Engineer: The target is a tetratricopeptide repeat protein from Oceanospirillaceae: MAADNGSTRALSVYGHLLHFRGEDVQNKIQGAIYLQRAADQGDMKAQYQMGRVFEDGFEHYFQPNAEKSYHYYAAAAGQGHQLAIRRLIEANEKGELGIEVNEQEAERWSQALPDLPSAR

The starting minibinder is: PPLSPEELDRALRAFFAALARNPGGPEPKILRAFRFLRRNGYLAGVPEDASPDERIDAIDRLLDRWEQ

This is the structural model for those sequences.
Amino acid sequence: MAADNGSTRALSVYGHLLHFRGEDVQNKIQGAIYLQRAADQGDMKAQYQMGRVFEDGFEHYFQPNAEKSYHYYAAAAGQGHQLAIRRLIEANEKGELGIEVNEQEAERWSQALPDLPSAR
Amino acid sequence: PPLSPEELDRALRAFFAALARNPGGPEPKILRAFRFLRRNGYLAGVPEDASPDERIDAIDRLLDRWEQ
């Protein structure tokens, strides 16, 4: 059954701990797997982290995947994640993460930030 | 006794590596991580008997500080 908010947050928090603080590559991979589950269950912070994981790839397990990266960043940005919003602005301005340049979409995301010092 | 930042970072990494090898899902592991972090001074102001949600919240705030 879909996890409740506590289970999703537990997946996110423990996954984050393992991925960024684990020493063993296998434990970091397990952490990213937990983060992906939390992201698919709607956890905003996990969605941002999975955007990064698929942008860069991770070891032999997560291959870089621009479409998945954009997908997860967009999900986080849609929930108000500010770093994800900034990444989408850049991606739409430069045609990164598997998309073509889309200045209208970049502007739309720019207006979602409370203080955007240069692009306003 | 307090560890240096480098010693504490190594201890944290070793702790989480060992924790990942233990059986069980994320919830029991959150509890063990909570106790470890609290014992080492990371979660000031959070009581030992914090609820499961409070423990998750406390660690989440710590992660935010570490990721900044």

Analyst: All structures and binding effects here are inferred by computation, not measured.

Engineer: With the starting design as the template, what do the binder mutations Ala33Asn and Ile59Val do?

Analyst: They are predicted to diminish binding sharply. In the template, Ala33 on helix 2 grazes target Leu17, and Ile59 on helix 3 rests against target Val13 and Leu17. Valine shortens that hydrophobic reach and asparagine adds polarity nearby, but the mutant has no reliable placement, so neither can be singled out.

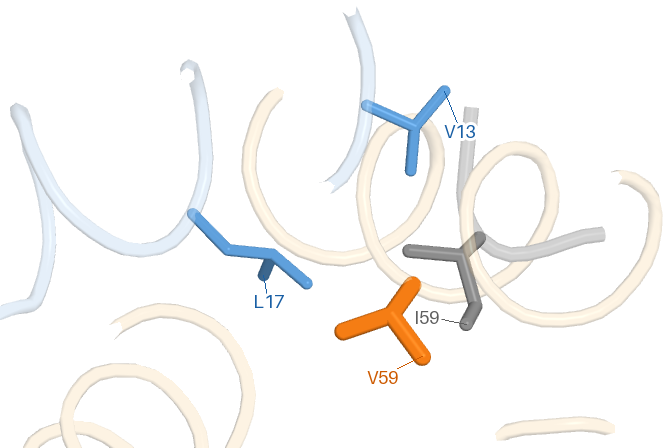
Ile59Val near target Val13 and Leu17, overlaid on the template's pose, with the old side chain gray, the new one orange and target residues blue. Here and below, any dashes link polar atoms that lie close in one sampled model; the description keeps to bonds found in a majority of the models.

Engineer: What about Lys29Tyr, Ala33Gly and Asp64Ser?

Analyst: That mutant scores far below the template. Binder Lys29 on helix 2 had leaned on target Tyr14, and binder Asp64 on helix 3 had formed a salt bridge with target Lys45. Serine removes that charge and glycine can loosen a helix, though the modelled complex is too uncertain to confirm either explanation.

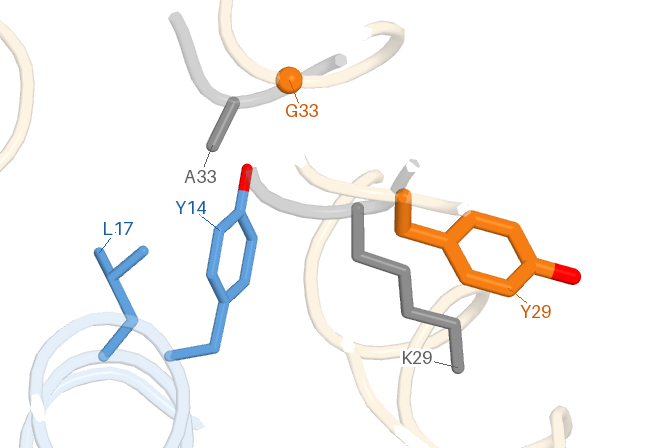
Lys29Tyr and Ala33Gly with target Tyr14 and Leu17.

Engineer: How does Ala20Gly fare with Lys29Leu?

Analyst: The pair underperforms in silico. Gly20 on binder helix 1 replaces alanine's packing against target Asn27 with a backbone hydrogen bond, and binder Leu29 touches target Tyr14 and Leu18. Despite gains elsewhere, binder Leu19 loses target Tyr14, and binder Pro26 and Glu27 lose target Ala10, which may explain the decline.

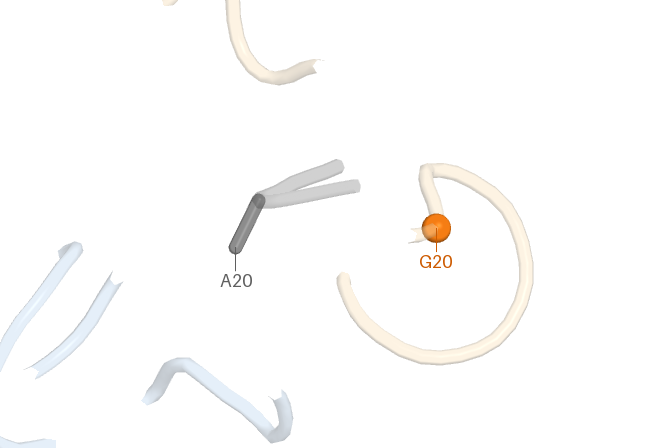
Ala20Gly, with the old binder overlaid on the new pose.

Engineer: And Ala20Asn, Ala33Gln and Trp66Tyr?

Analyst: By the model, this mutant is much less likely to bind. Two small binder alanines, beside target Asn27 and Leu17, become larger and polar, and helix 3 loses the tryptophan that lay against target Arg21. Crowding or lost packing is plausible, but no dependable arrangement emerges to check.

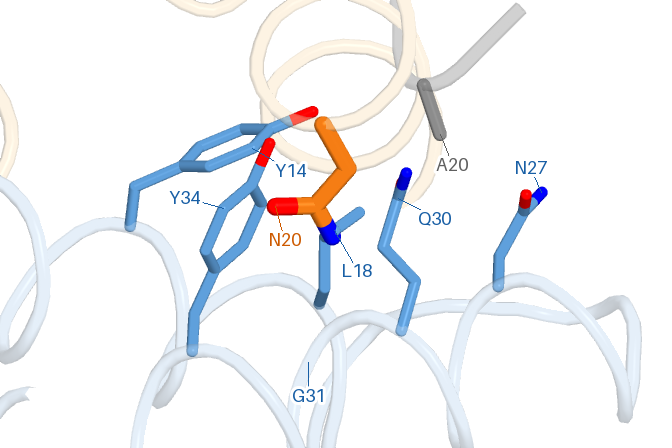
Ala20Asn overlaid on the template's pose, near target Tyr14, Leu18 and Asn27.

Engineer: What happens with Ala17Ser, Pro28Ala and Leu63Arg?

Analyst: The mutant scores level with the template, which stays. Binder Leu63 on helix 3 contacted target Val13, His16 and Leu17. Arginine keeps the first two and hydrogen-bonds to target Ser12, but approaches the like-charged target Lys45, so gains and costs may cancel. Binder Ser17 hydrogen-bonds to the backbone of target Glu23, and binder position 28 makes no lasting contact.

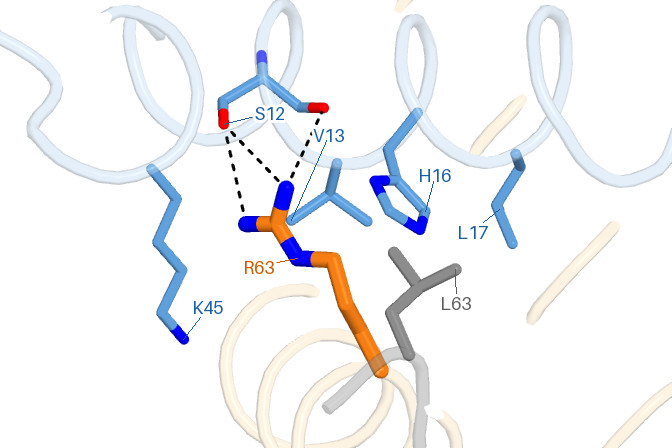
Leu63Arg among target Ser12, Val13, His16, Leu17 and Lys45.

Engineer: Suppose we take Arg13Gln and Asp64Trp.

Analyst: Predicted binding is essentially unchanged. Two salt bridges disappear, binder Arg13 on helix 1 to target Glu23 and binder Asp64 to target Lys45. The glutamine only brushes its old partner and the tryptophan finds none, which suggests both bridges are dispensable. The template is kept.

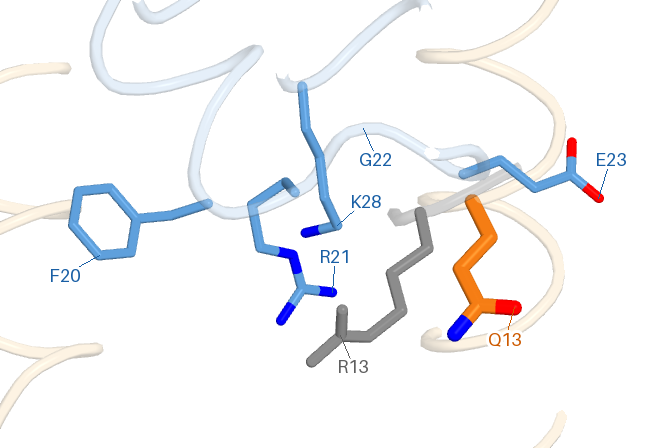
Arg13Gln near target Arg21, Gly22 and Glu23.

Engineer: How about Ala17Gly with Ile59Pro?

Analyst: They underperform badly in silico, leaving no credible docked structure. Binder Ala17 only skimmed target Asn27, whereas binder Ile59 covered target Val13 and Leu17. Glycine adds flexibility and proline cannot donate a backbone hydrogen bond, so both helices may suffer.

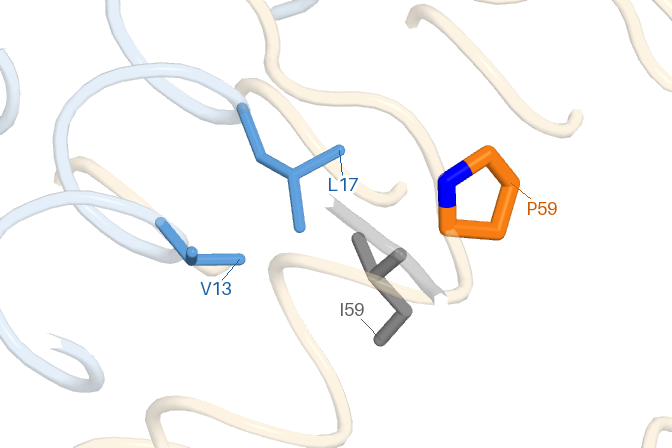
Ile59Pro overlaid on the template's pose, beside target Val13 and Leu17.

Engineer: What do Pro1Ser, Arg32Ala and Arg61Ala do?

Analyst: They score about the same as the template and are not adopted. These binder positions, at the N-terminus and on helices 2 and 3, have no persistent target contact before or after, consistent with their tolerance.

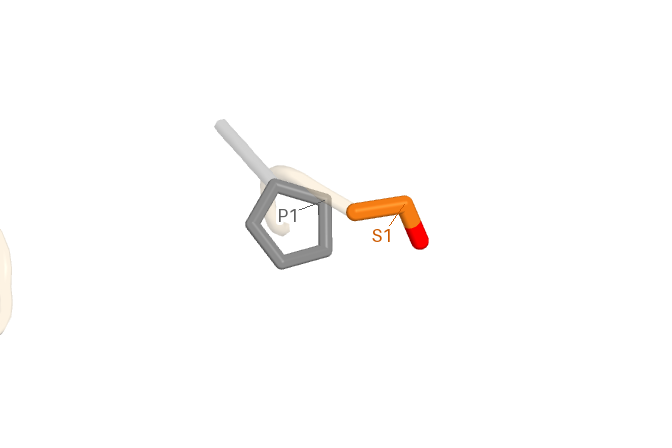
Pro1Ser on the binder.

Engineer: And Leu8Arg with Asp49Gly?

Analyst: This pair is predicted to boost binding and becomes the template. Neither binder position, on helix 1 and in a loop, steadily touches the target in either form. Binder Ile30 gains a contact with target Ala10, but that also appeared in the neutral mutant containing Leu63Arg, so the contacts leave the improvement unexplained.

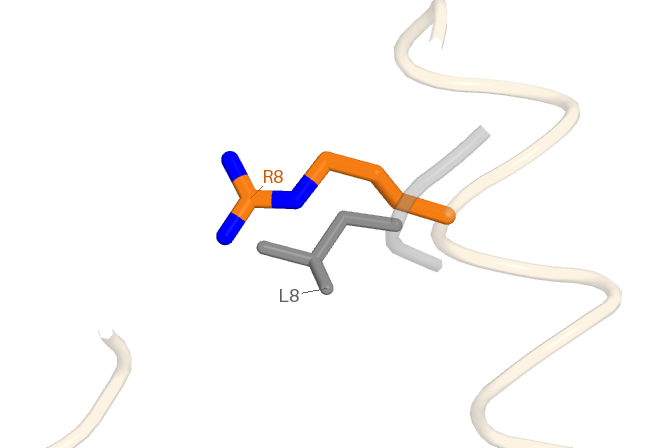
Leu8Arg on the binder.

Engineer: On that template, what about Lys29Arg and Glu67Gln?

Analyst: The mutant is far less likely to bind, by the model. Binder Arg29 stays against target Tyr14 and adds a hydrogen bond to it. However, binder Glu67, at the end of helix 3, had hydrogen-bonded to target His16 and Gln49, and glutamine loses both, merely grazing target Tyr48 and Leu83. That loss may matter, though neither mutation is isolated.

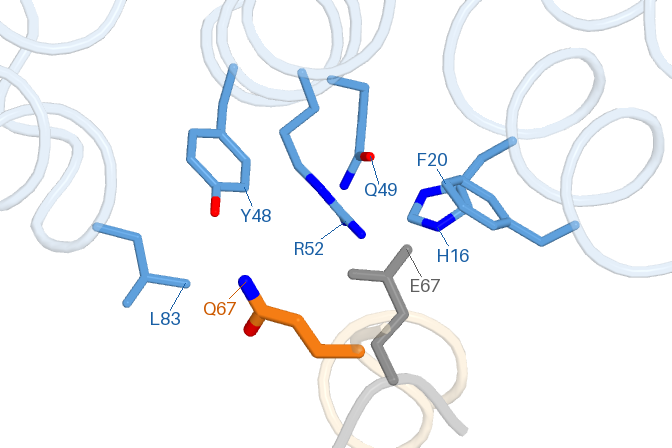
Glu67Gln near target His16, Tyr48, Gln49 and Leu83.

Engineer: How do Phe16Met and Leu19Phe compare?

Analyst: They perform on a par with the template in silico, so it stands. On binder helix 1, Met16 keeps phenylalanine's contacts with target Leu17 and Arg21 and adds Leu18. Binder Phe19 keeps target Tyr14 and reaches Leu17, which binder Ile59 releases. These hydrophobic exchanges seem simply to redistribute the packing.

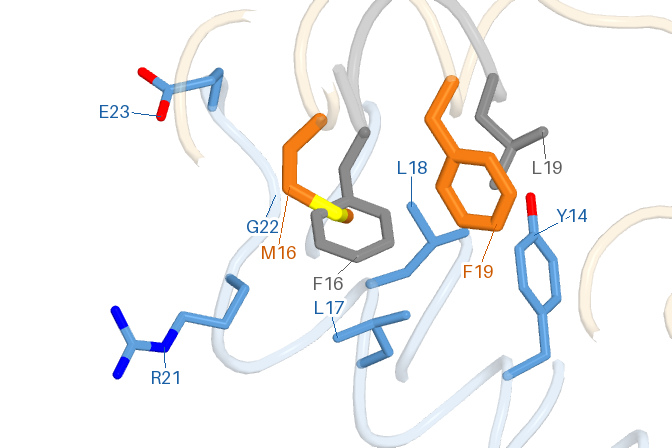
Phe16Met and Leu19Phe with target Tyr14, Leu17, Leu18 and Arg21.

Engineer: What of Phe16Gln, Ala17Gln and Leu63Asn?

Analyst: They are predicted to diminish binding greatly. The binder moves, and its positions 16 and 17 let go of target Leu17, Arg21 and Glu23. Binder Asn63 still touches target His16 and hydrogen-bonds to the backbone of Val13, but loses Leu17. Short or polar replacements probably cover this hydrophobic patch poorly, whereas the tolerated Arg63 had a long aliphatic stem.

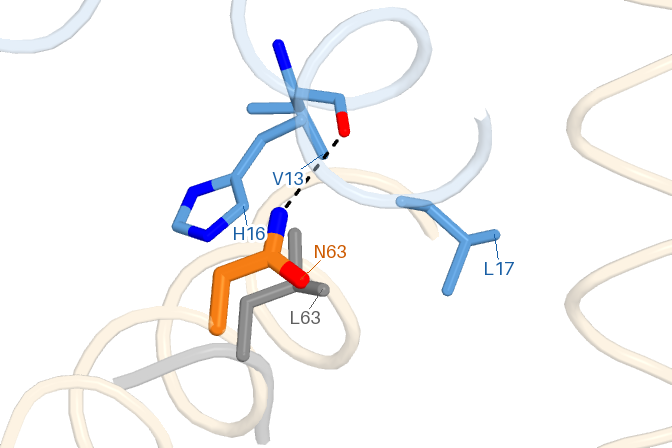
Leu63Asn beside target Val13, His16 and Leu17.

Engineer: What follows from Leu19Asp and Pro26Val?

Analyst: The mutant scores above the template and replaces it. Binder Asp19 trades leucine's packing against target Tyr14 for a hydrogen bond, a natural role for a carboxylate near tyrosine. Binder Val26 on helix 2 keeps target Ala10 and Leu11 but leaves Tyr14, which binder Phe16 now meets. Either mutation could be responsible. Binder Glu67 loses target His16 here, so that contact is apparently not essential.

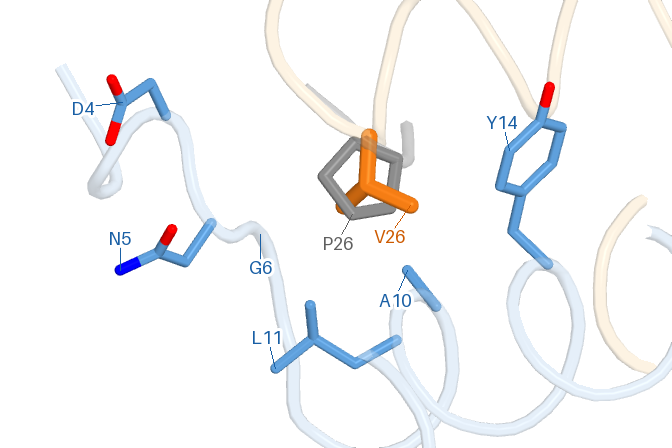
Pro26Val near target Ala10, Leu11 and Tyr14.

Engineer: And Phe16Leu, Asp53Glu and Arg55Gln?

Analyst: Together they outperform the template in silico and are carried forward. Binder Phe16 lay against target Tyr14 and Leu17, while leucine contacts Leu17, Arg21 and Gly22, and binder Trp66 also gains target Leu17. On binder helix 3, position 53 still only brushes target Arg9 and position 55 stays clear. A snugger hydrophobic fit is plausible, but leucine's share cannot be separated.

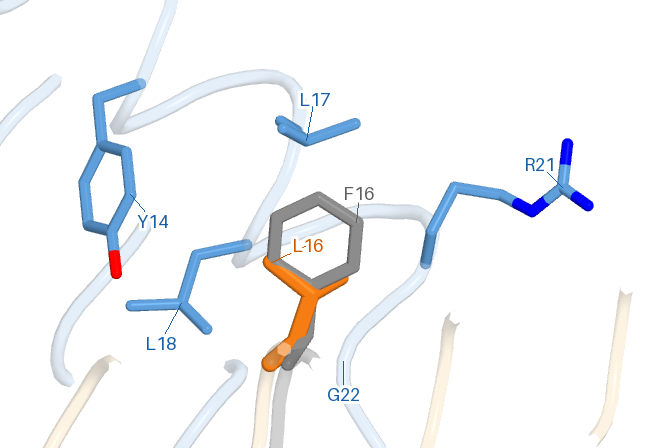
Phe16Leu among target Tyr14, Leu17, Arg21 and Gly22.

Engineer: What about Val26Pro, Lys29Asn and Ile59Ala?

Analyst: That mutant scores well below the template, by a wide margin. Binder Val26, which in this template meets target Ala10, Leu11 and Tyr14, becomes a proline that hardly reaches Tyr14. Binder Asn29 loses that tyrosine, and binder Ala59 scarcely touches target Val13. Proline served in earlier templates, so the shorter side chains at 29 and 59 are likelier causes.

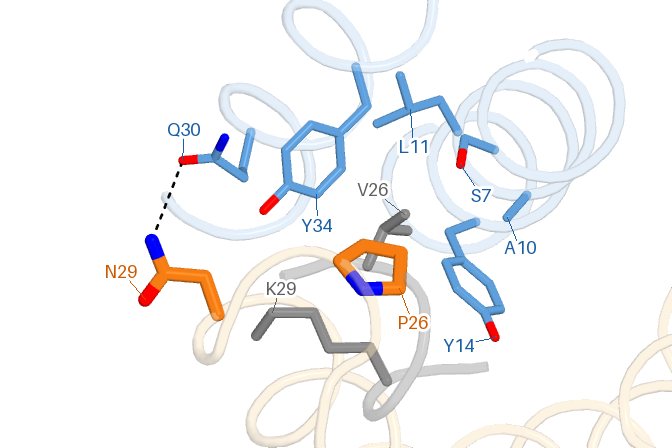
Val26Pro and Lys29Asn near target Ala10, Leu11 and Tyr14.

Engineer: How do Ile56Val and Asp60Ala do?

Analyst: They make binding less likely, by the model. On binder helix 3, Val56 retains isoleucine's contacts with target Arg9, Ala10 and Val13. Binder Ala60 gives up salt bridges to target Arg9 and Lys45 and most of its contact with Val13. Losing an acid between two positive charges is the more probable cause.

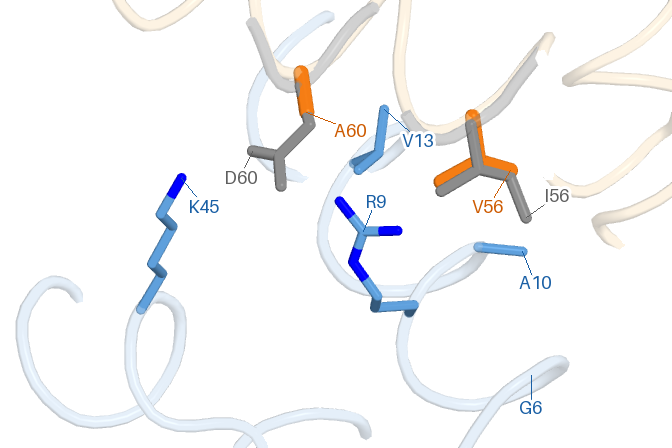
Ile56Val and Asp60Ala with target Arg9, Ala10, Val13 and Lys45.

Engineer: And Leu12Ala with Ile59Leu?

Analyst: A steep drop in binding is predicted. Binder Leu59 still meets target Val13, but Ala12 on binder helix 1 loses leucine's contact with target Arg21. The binder repositions, breaking the hydrogen bond from its Asp19 to target Tyr14. Lost support on helix 1 or altered branching at 59 could be responsible.

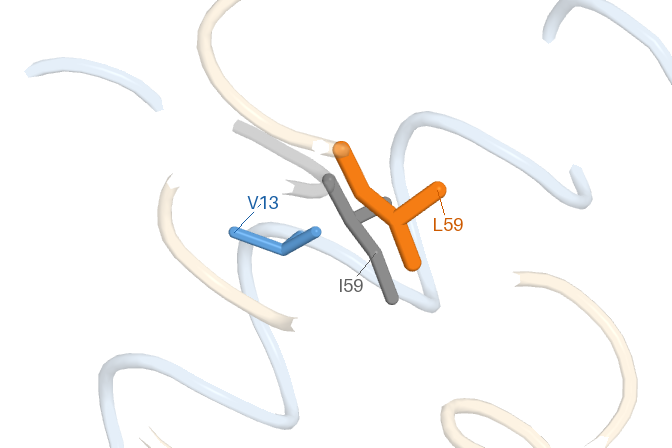
Ile59Leu beside target Val13.

Engineer: What do Ala33Gln, Glu53Gln and Glu67Thr give?

Analyst: They heavily underperform in silico. Binder Gln33 presses against target Leu17 and Arg21, hydrogen-bonding to the latter's backbone. Binder Thr67 touches target His16 and Phe20 but loses glutamate's hydrogen bond to His16, and binder Gln53 drifts from target Arg9. The binder settles differently, separating its Asp9 and Leu12 from target Arg21, so the new contacts seem to come at the expense of established ones.

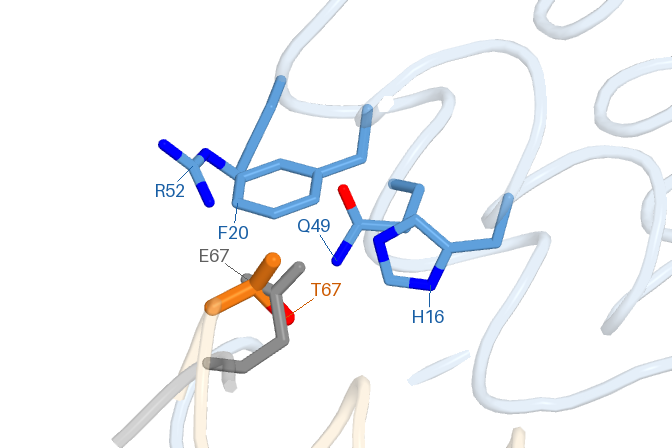
Glu67Thr near target His16, Phe20 and Gln49.

Engineer: Which design comes out best overall?

Analyst: The one carrying Leu8Arg, Phe16Leu, Leu19Asp, Pro26Val, Asp49Gly, Asp53Glu and Arg55Gln. It scores far above the start, with a confidently predicted interface: PPLSPEERDRALRAFLAADARNPGGVEPKILRAFRFLRRNGYLAGVPEGASPEEQIDAIDRLLDRWEQ

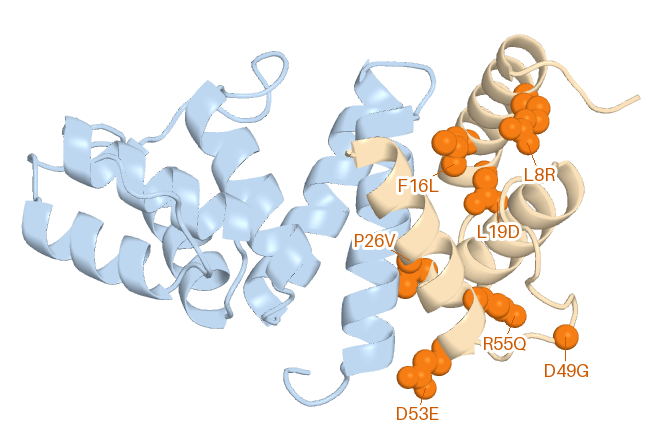
The final complex, with the target pale blue, the binder pale orange and side chains that differ from the start as orange spheres.

Engineer: So what does this target want from a binder?

Analyst: The predictions favor hydrophobic cover for target Ala10, Leu11, Val13, Tyr14 and Leu17, supplied by binder Leu16, Val26, Ile30, Ile56, Ile59, Leu63 and Trp66. Around it, they favor acids facing positive charges: binder Asp57 and Asp60 at target Arg9, Asp60 also at target Lys45, and binder Asp9 at target Arg21, with binder Leu12 alongside. Target Tyr14 suits a hydrogen bond from binder Asp19 and support from binder Lys29. The salt bridges from binder Arg13 and Asp64 look optional.

They disfavor replacing binder Ile59, Ala33, Lys29, Ala20 or Glu67, since every mutant that did so scored lower, although always with other mutations present. With the same caveat, they argue against glutamine at binder position 16, asparagine at 63, alanine at 12 or 60, and helix-weakening glycine or proline in the middle of the binding helices.